# Designing a nanobody against TBCC domain-containing protein 1

The target was the C-CAP/cofactor C-like domain of *Xenopus laevis* TBCC domain-containing protein 1.

Target sequence: PHTHRMVVMSQISKQTLAKSSKTLVDARVKIHRCSDCYIYLLSPLRSVTVEKCQNCTIILGPVQTVLHIQMCYNVKIIAVCQRLSLLSTTNCTFHILTPTRPLFYCGNQGAVLAPFHIRYSMLEDHMAQTGL

Starting nanobody, numbered sequentially along the chain: QVQLVESGGGLVQAGGSLRLSCAASGRISSINIMGWYRQAPGKQRELVAAITANGIKFYGDFVKGRFTISRGNAKNTVYLQMNSLSVEDTAVYYCAASRPPDPDDDNLSVSSMNYWGQGTQVTVSS

The predicted pose of the binder on its target:
Amino acid sequence: PHTHRMVVMSQISKQTLAKSSKTLVDARVKIHRCSDCYIYLLSPLRSVTVEKCQNCTIILGPVQTVLHIQMCYNVKIIAVCQRLSLLSTTNCTFHILTPTRPLFYCGNQGAVLAPFHIRYSMLEDHMAQTGL
Amino acid sequence: QVQLVESGGGLVQAGGSLRLSCAASGRISSINIMGWYRQAPGKQRELVAAITANGIKFYGDFVKGRFTISRGNAKNTVYLQMNSLSVEDTAVYYCAASRPPDPDDDNLSVSSMNYWGQGTQVTVSS
């Protein structure tokens, strides 16, 4: 099909959520207005947008196209991705493995880039599936 | 109607290893997630590791590859192998289990765990 499944996680607070089902494979994901959450999406993903989140830790399977973060405060992201894109982030930490240069748009303050340090059992297989 | 019993905690020197065990009994066929959570004094209980019925494993970001969760042959036992321990790992470690209503929808929040063990103390000395 020409369209990829859209998965939206919105307005969640104080939860630790994990998804690894096959329905998440190659999905377009939006994580929106979440606070004080730990979110694990351990599948190969098409793209991910994280917007208006605060005090969250987000751990992703490989992101085939773009991992975009905008309007986030005190968020930690751990992922392999083709491209990292940042807009208006504050005090966010990015543990990223990426073959391209990160894109810093306007409004970023206190962004930290750090080594990718997470393992999960299917990680290498998921990297192969996404060409990363 | 599920009981969880932890074992394997104790005192260990920094850099050392421990293996925790959790045995489940009762109506265990409905459990989809088992895991380990820890609570240090003055801190909130936090996820250390969880394993689904399908064998998919999740780890807290502080684990950094040092710990491994595994399931025993009969699926009623989970283990946590903890290597390269530091003083910051000192806590009470709790086994927990959950029966999520949708098998594709895993919630690992402390509040979502249906069953808890009594906890086992792990103390790491410098």

All structures and effects on binding described here were computed, and none was measured.

## 1. I28T+D106V

The first design, I28T+D106V, ranked better than the start and became the best design so far. In the binder's CDR3, valine kept the aspartate's backbone hydrogen bond and packing with target A18, while neighbouring binder D105 gained packing against target K19. Valine favors an extended backbone, which may suit pairing with this target strand. Binder position 28, in CDR1, made no lasting contact, but the two replacements were not tested separately.

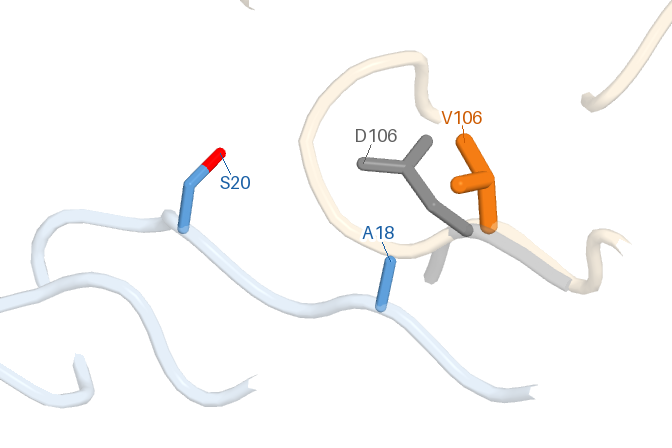
Binder D106V beside target A18 and S20, with the old side chain gray, the new one orange and target residues blue. Throughout, dashed lines are the polar contacts of just the one model drawn; the text follows the consensus of the predictions, so the two can differ.

## 2. Y59F+V106F

Y59F+V106F was expected to reduce affinity and was discarded. Binder position 59, in CDR2, still bonded to target Y40 through its backbone, which needed no tyrosine hydroxyl. Binder F106 stayed in contact with target A18, but binder D104 lost a backbone hydrogen bond to target S20. The bulky ring may have disturbed the loop's alignment.

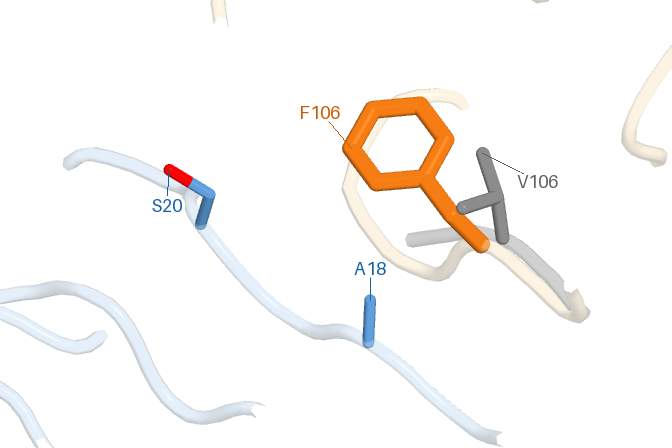
Binder V106F with target A18 and S20.

## 3. S30G+P100S+N114S

With S30G+P100S+N114S, the design ranked slightly better, and all three replacements were carried forward. These binder positions, 30 in CDR1 and the others in CDR3, had no consistent contact with the target before or after, so the contacts did not explain the small gain.

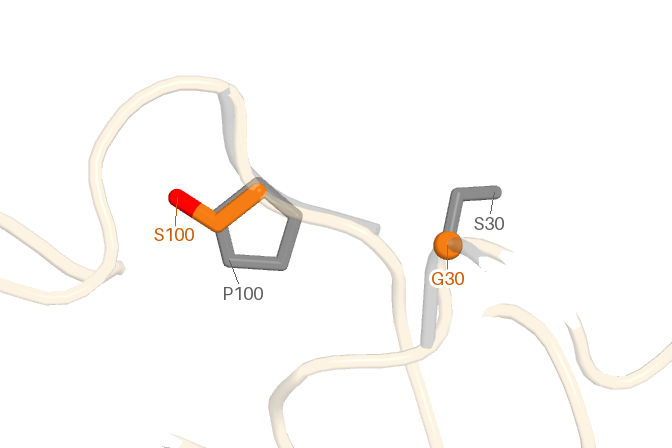
Binder S30G and P100S, with no target residue near enough to draw.

## 4. N107D+L108F+S109D

N107D+L108F+S109D ranked far worse and was dropped. Previously, binder N107 and S109 had hydrogen-bonded to target Q15, while binder L108 and S109 paired with the backbone of target T16. The altered nanobody could not be placed reliably. Adding two negative charges and a larger ring to this CDR3 stretch may have disrupted strand pairing, though no single replacement could be blamed.

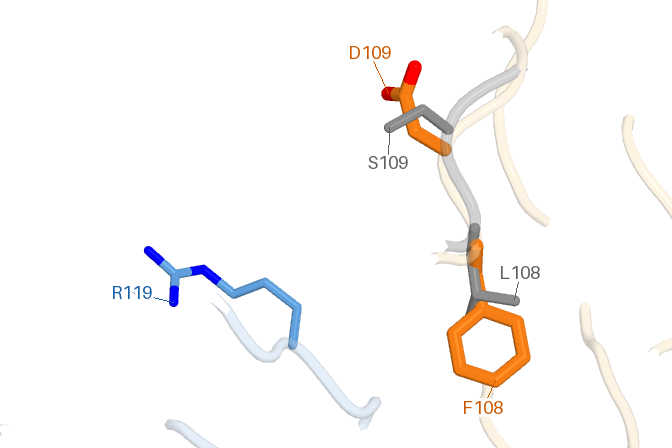
Binder L108F and S109D with target R119, the old binder overlaid on the new pose.

## 5. M34F+S112A

The pair M34F+S112A was expected to enhance affinity and gave the new best design so far. Neither binder position, 34 in CDR1 or 112 in CDR3, steadily touched the target in either form, and binder S109 actually lost its hydrogen bond to target Q15. An effect on the nanobody's internal packing was possible, but the contacts offered no explanation.

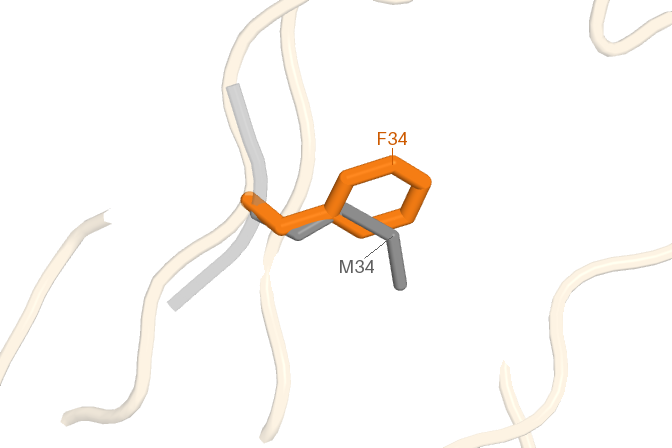
Binder M34F, with no target residue close enough to show.

## 6. D104N+V106L

D104N+V106L ranked worse, so neither CDR3 replacement was kept. Binder N104 gained a hydrogen bond to target S20 but lost the backbone pairing with target S21. Binder L106 kept its backbone bond to target A18 without packing against it, and binder D105 no longer packed against target K19. Hydrophobicity alone seemed insufficient at position 106: leucine, like phenylalanine and aspartate, lacks valine's compact, β-branched shape.

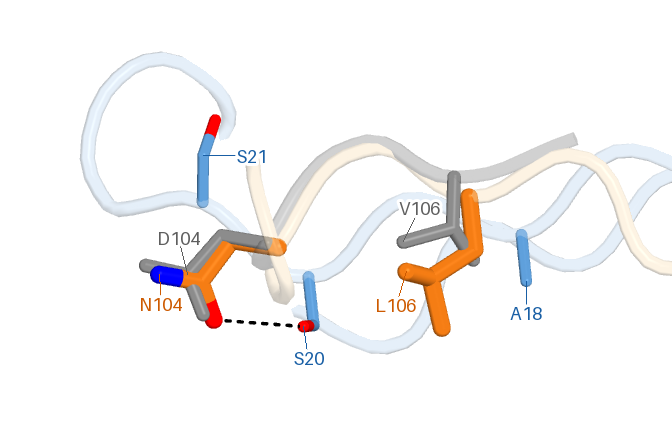
Binder D104N and V106L with target A18, S20 and S21.

## 7. V106D+N107D+L108F

V106D+N107D+L108F was expected to reduce affinity sharply and was set aside. The nanobody adopted a different pose, in which these CDR3 residues left target Q15 through A18. Binder D106 formed a salt bridge with target K19 and hydrogen bonds to S21 and T23. Binder D107 only grazed target K22 and T23, while binder F108 lay against target R5 and T23. These new contacts apparently did not compensate for the lost backbone pairing.

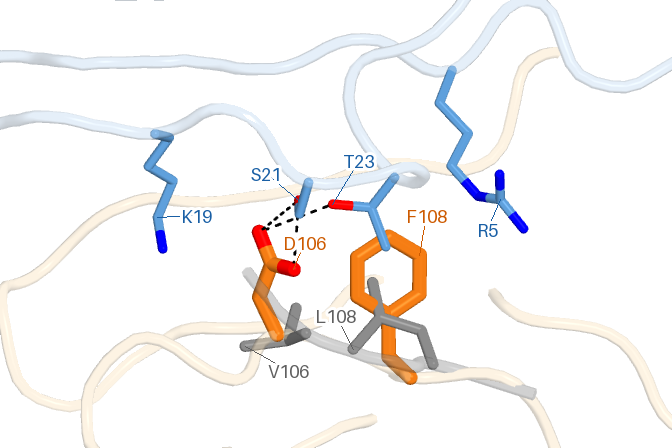
Binder V106D and L108F with target R5, K19, S21 and T23, the old binder overlaid on the new pose.

## 8. D105E+S109Q

The design carrying D105E+S109Q ranked far worse and was rejected. In CDR3, D105 had formed a salt bridge with target K19, and binder S109 had bonded to the backbone of target T16. No dependable pose emerged afterwards. Both replacements preserved charge but lengthened the side chain, suggesting that reach mattered at one or both sites.

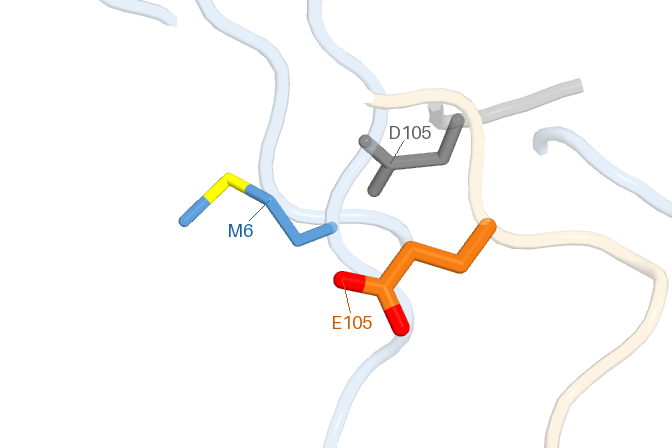
Binder D105E with target M6, the old binder overlaid on the new pose.

## 9. V106D+N107S+A112S

V106D+N107S+A112S ranked far worse, leaving design 5 as the best design so far. In a different pose, binder D106 merely brushed target T23, whereas valine had paired with target A18. Binder S107 hydrogen-bonded to target K19 in place of the asparagine's contacts with target Q15 and L17. Binder position 112 still made no stable contact. As in design 7, losing valine may have loosened the strand pairing, although V106D was not isolated.

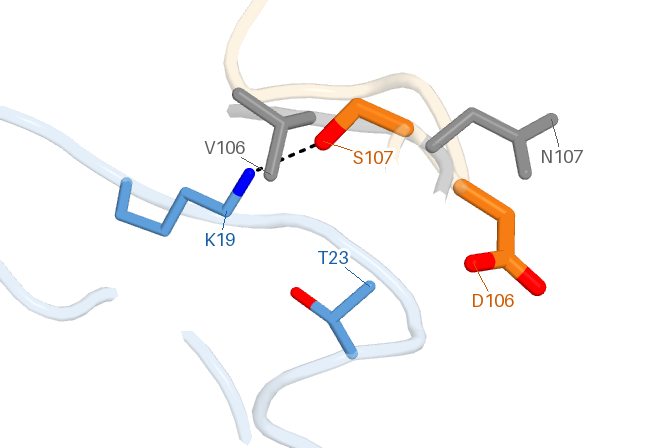
Binder N107S and V106D with target K19 and T23, the old binder overlaid on the new pose.

## 10. N107D+L108G+S109G

N107D+L108G+S109G was expected to reduce affinity greatly and was not retained. This CDR3 segment had lain along target Q15 through A18, with binder L108 resting against target T16 and A18. Its new placement was uncertain. Consecutive glycines remove side-chain packing and add flexibility, which probably made an ordered strand harder to form.

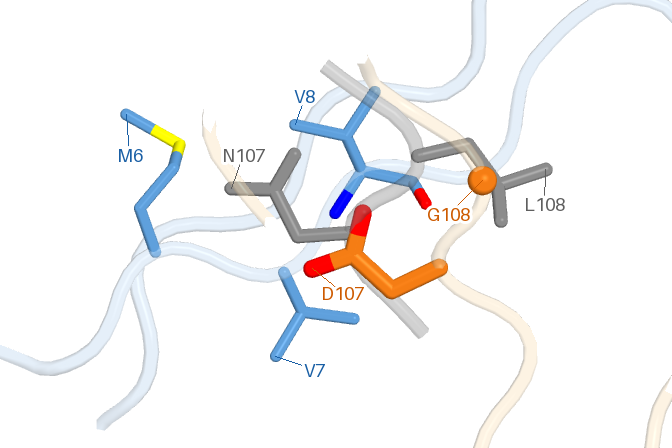
Binder N107D and L108G with target M6, V7 and V8, the old binder overlaid on the new pose.

## 11. G30S+N107D+L108F

G30S+N107D+L108F ranked better and became the best design so far. The pose shifted along the target strand. Binder D107 packed against target K19 instead of contacting Q15 and L17. Binder F108 moved its backbone pairing from target T16 to A18 and rested against A18 and K19. The restored binder S30 made no steady contact.

In the binder's framework, Q44 gained contacts with target K14 and D36, and R45 bonded through its backbone to target T16. Meanwhile, binder F58 lost packing with target A18 and Y40, and binder Y59 lost its bond to Y40.

N107D+L108F had also appeared in designs 4 and 7, alongside S109D or V106D. The additional aspartate may have been harmful there, though the sequences also differed elsewhere.

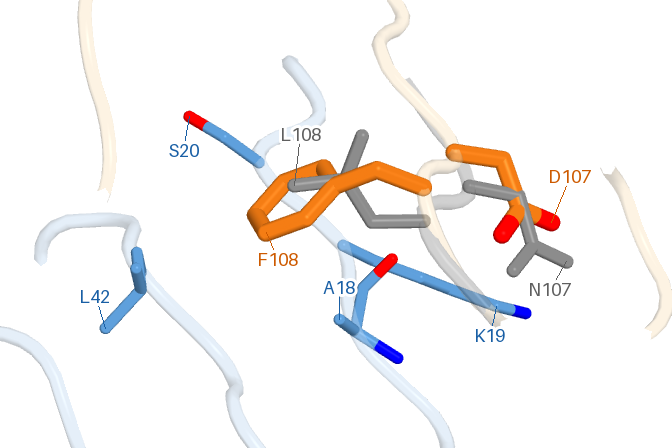
Binder L108F and N107D with target A18, K19, S20 and L42, the old binder overlaid on the new pose.

## 12. K57F+F108S+V110Y

K57F+F108S+V110Y ranked far worse and was abandoned. Each original binder residue had paired with the target backbone: K57 in CDR2 with S121, and F108 and V110 in CDR3 with A18 and T16, respectively. The new complex could not be modelled with confidence. Removing the ring at 108 and enlarging 110 may have spoiled the packing around those bonds, but K57F could also have contributed.

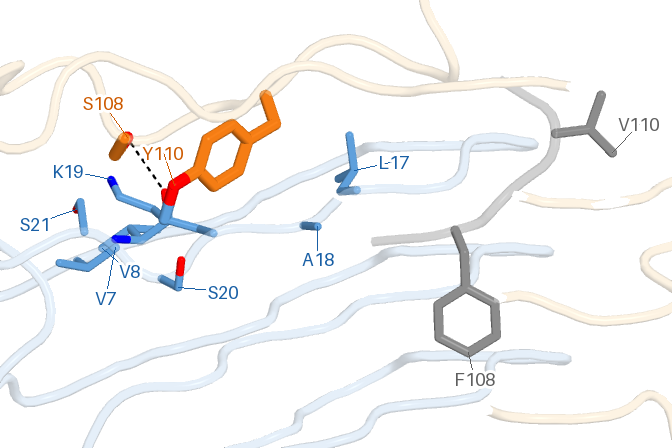
Binder F108S and V110Y with target V7, V8 and L17 through S21, the old binder overlaid on the new pose.

## 13. D107N+F108L

The reversal D107N+F108L ranked about the same, so design 11 stayed in place. The pose shifted again, returning binder N107 to target Q15 and L17, and binder L108 to target T16 and A18. Binder I56 and F58 recovered packing, while the framework contacts gained in design 11 disappeared. The two arrangements seemed to trade comparable interactions, which cautioned against crediting that earlier gain to N107D+L108F alone.

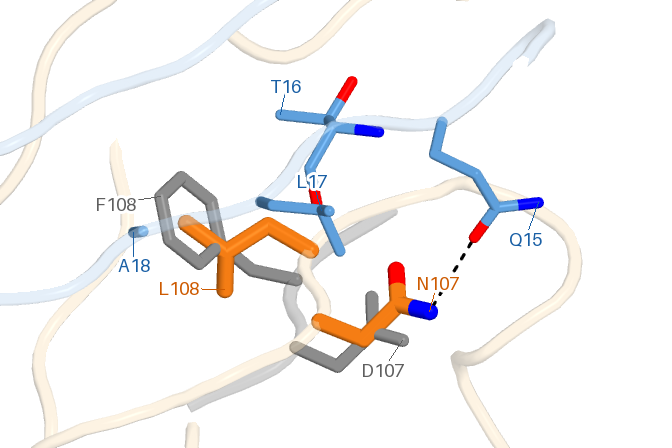
Binder F108L and D107N with target Q15 through A18, the old binder overlaid on the new pose.

## 14. I56S

The single replacement I56S was expected to enhance affinity slightly and was kept. In CDR2, isoleucine had packed against target S121 and M122, whereas serine only skimmed S121. A small polar side chain may sit more comfortably beside this target loop, but the reduced contact did not itself explain the gain.

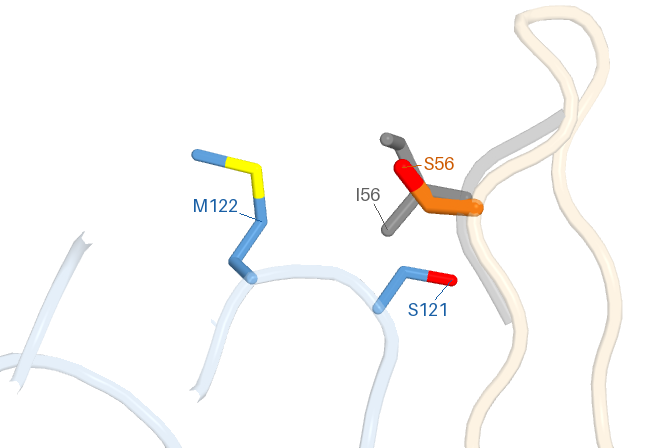
Binder I56S with target S121 and M122.

## The final design and what the target favors

Design 14 was the best overall, ranking far better than the start with a confidently predicted interface. It carried I28T+M34F+I56S+P100S+D106V+N107D+L108F+S112A+N114S.

Final sequence: QVQLVESGGGLVQAGGSLRLSCAASGRTSSINIFGWYRQAPGKQRELVAAITANGSKFYGDFVKGRFTISRGNAKNTVYLQMNSLSVEDTAVYYCAASRSPDPDDVDFSVSAMSYWGQGTQVTVSS

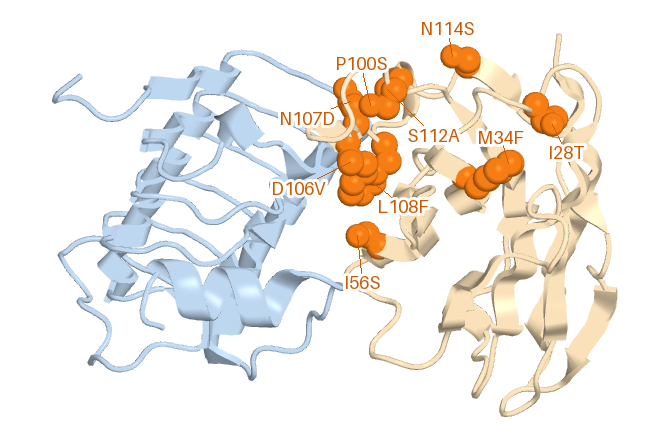
The final complex, with the target pale blue, the binder pale orange and side chains that differ from the start as orange spheres.

The predictions favored an extended CDR3 paired with a target strand, the backbones of binder V106, F108 and V110 meeting target S20, A18 and T16, respectively. The better designs had compact valine at 106 and 110, leucine or phenylalanine at 108, and small serine at 109. Short polar side chains accompanied them: binder D104 formed a salt bridge with target K22, binder D105 bonded to target S21, and binder 107 accepted asparagine beside L108 or aspartate beside F108.

Outside CDR3, binder K57 paired with target S121, and the aromatic binder F58 packed against target S20, L42 and Y120, with serine slightly preferred at binder 56. The unvaried framework added support, including binder Q44 at target K14 and D36, hydrophobic L47 at target Y40, and acidic D61 at target K76.

The predictions disfavored designs with aspartate or bulkier residues at binder 106, glycine or serine at 108, aspartate, glutamine or glycine at 109, or tyrosine at 110. All came in combined replacements, so the broadest lesson was to avoid disturbing the strand pairing and the packing around it.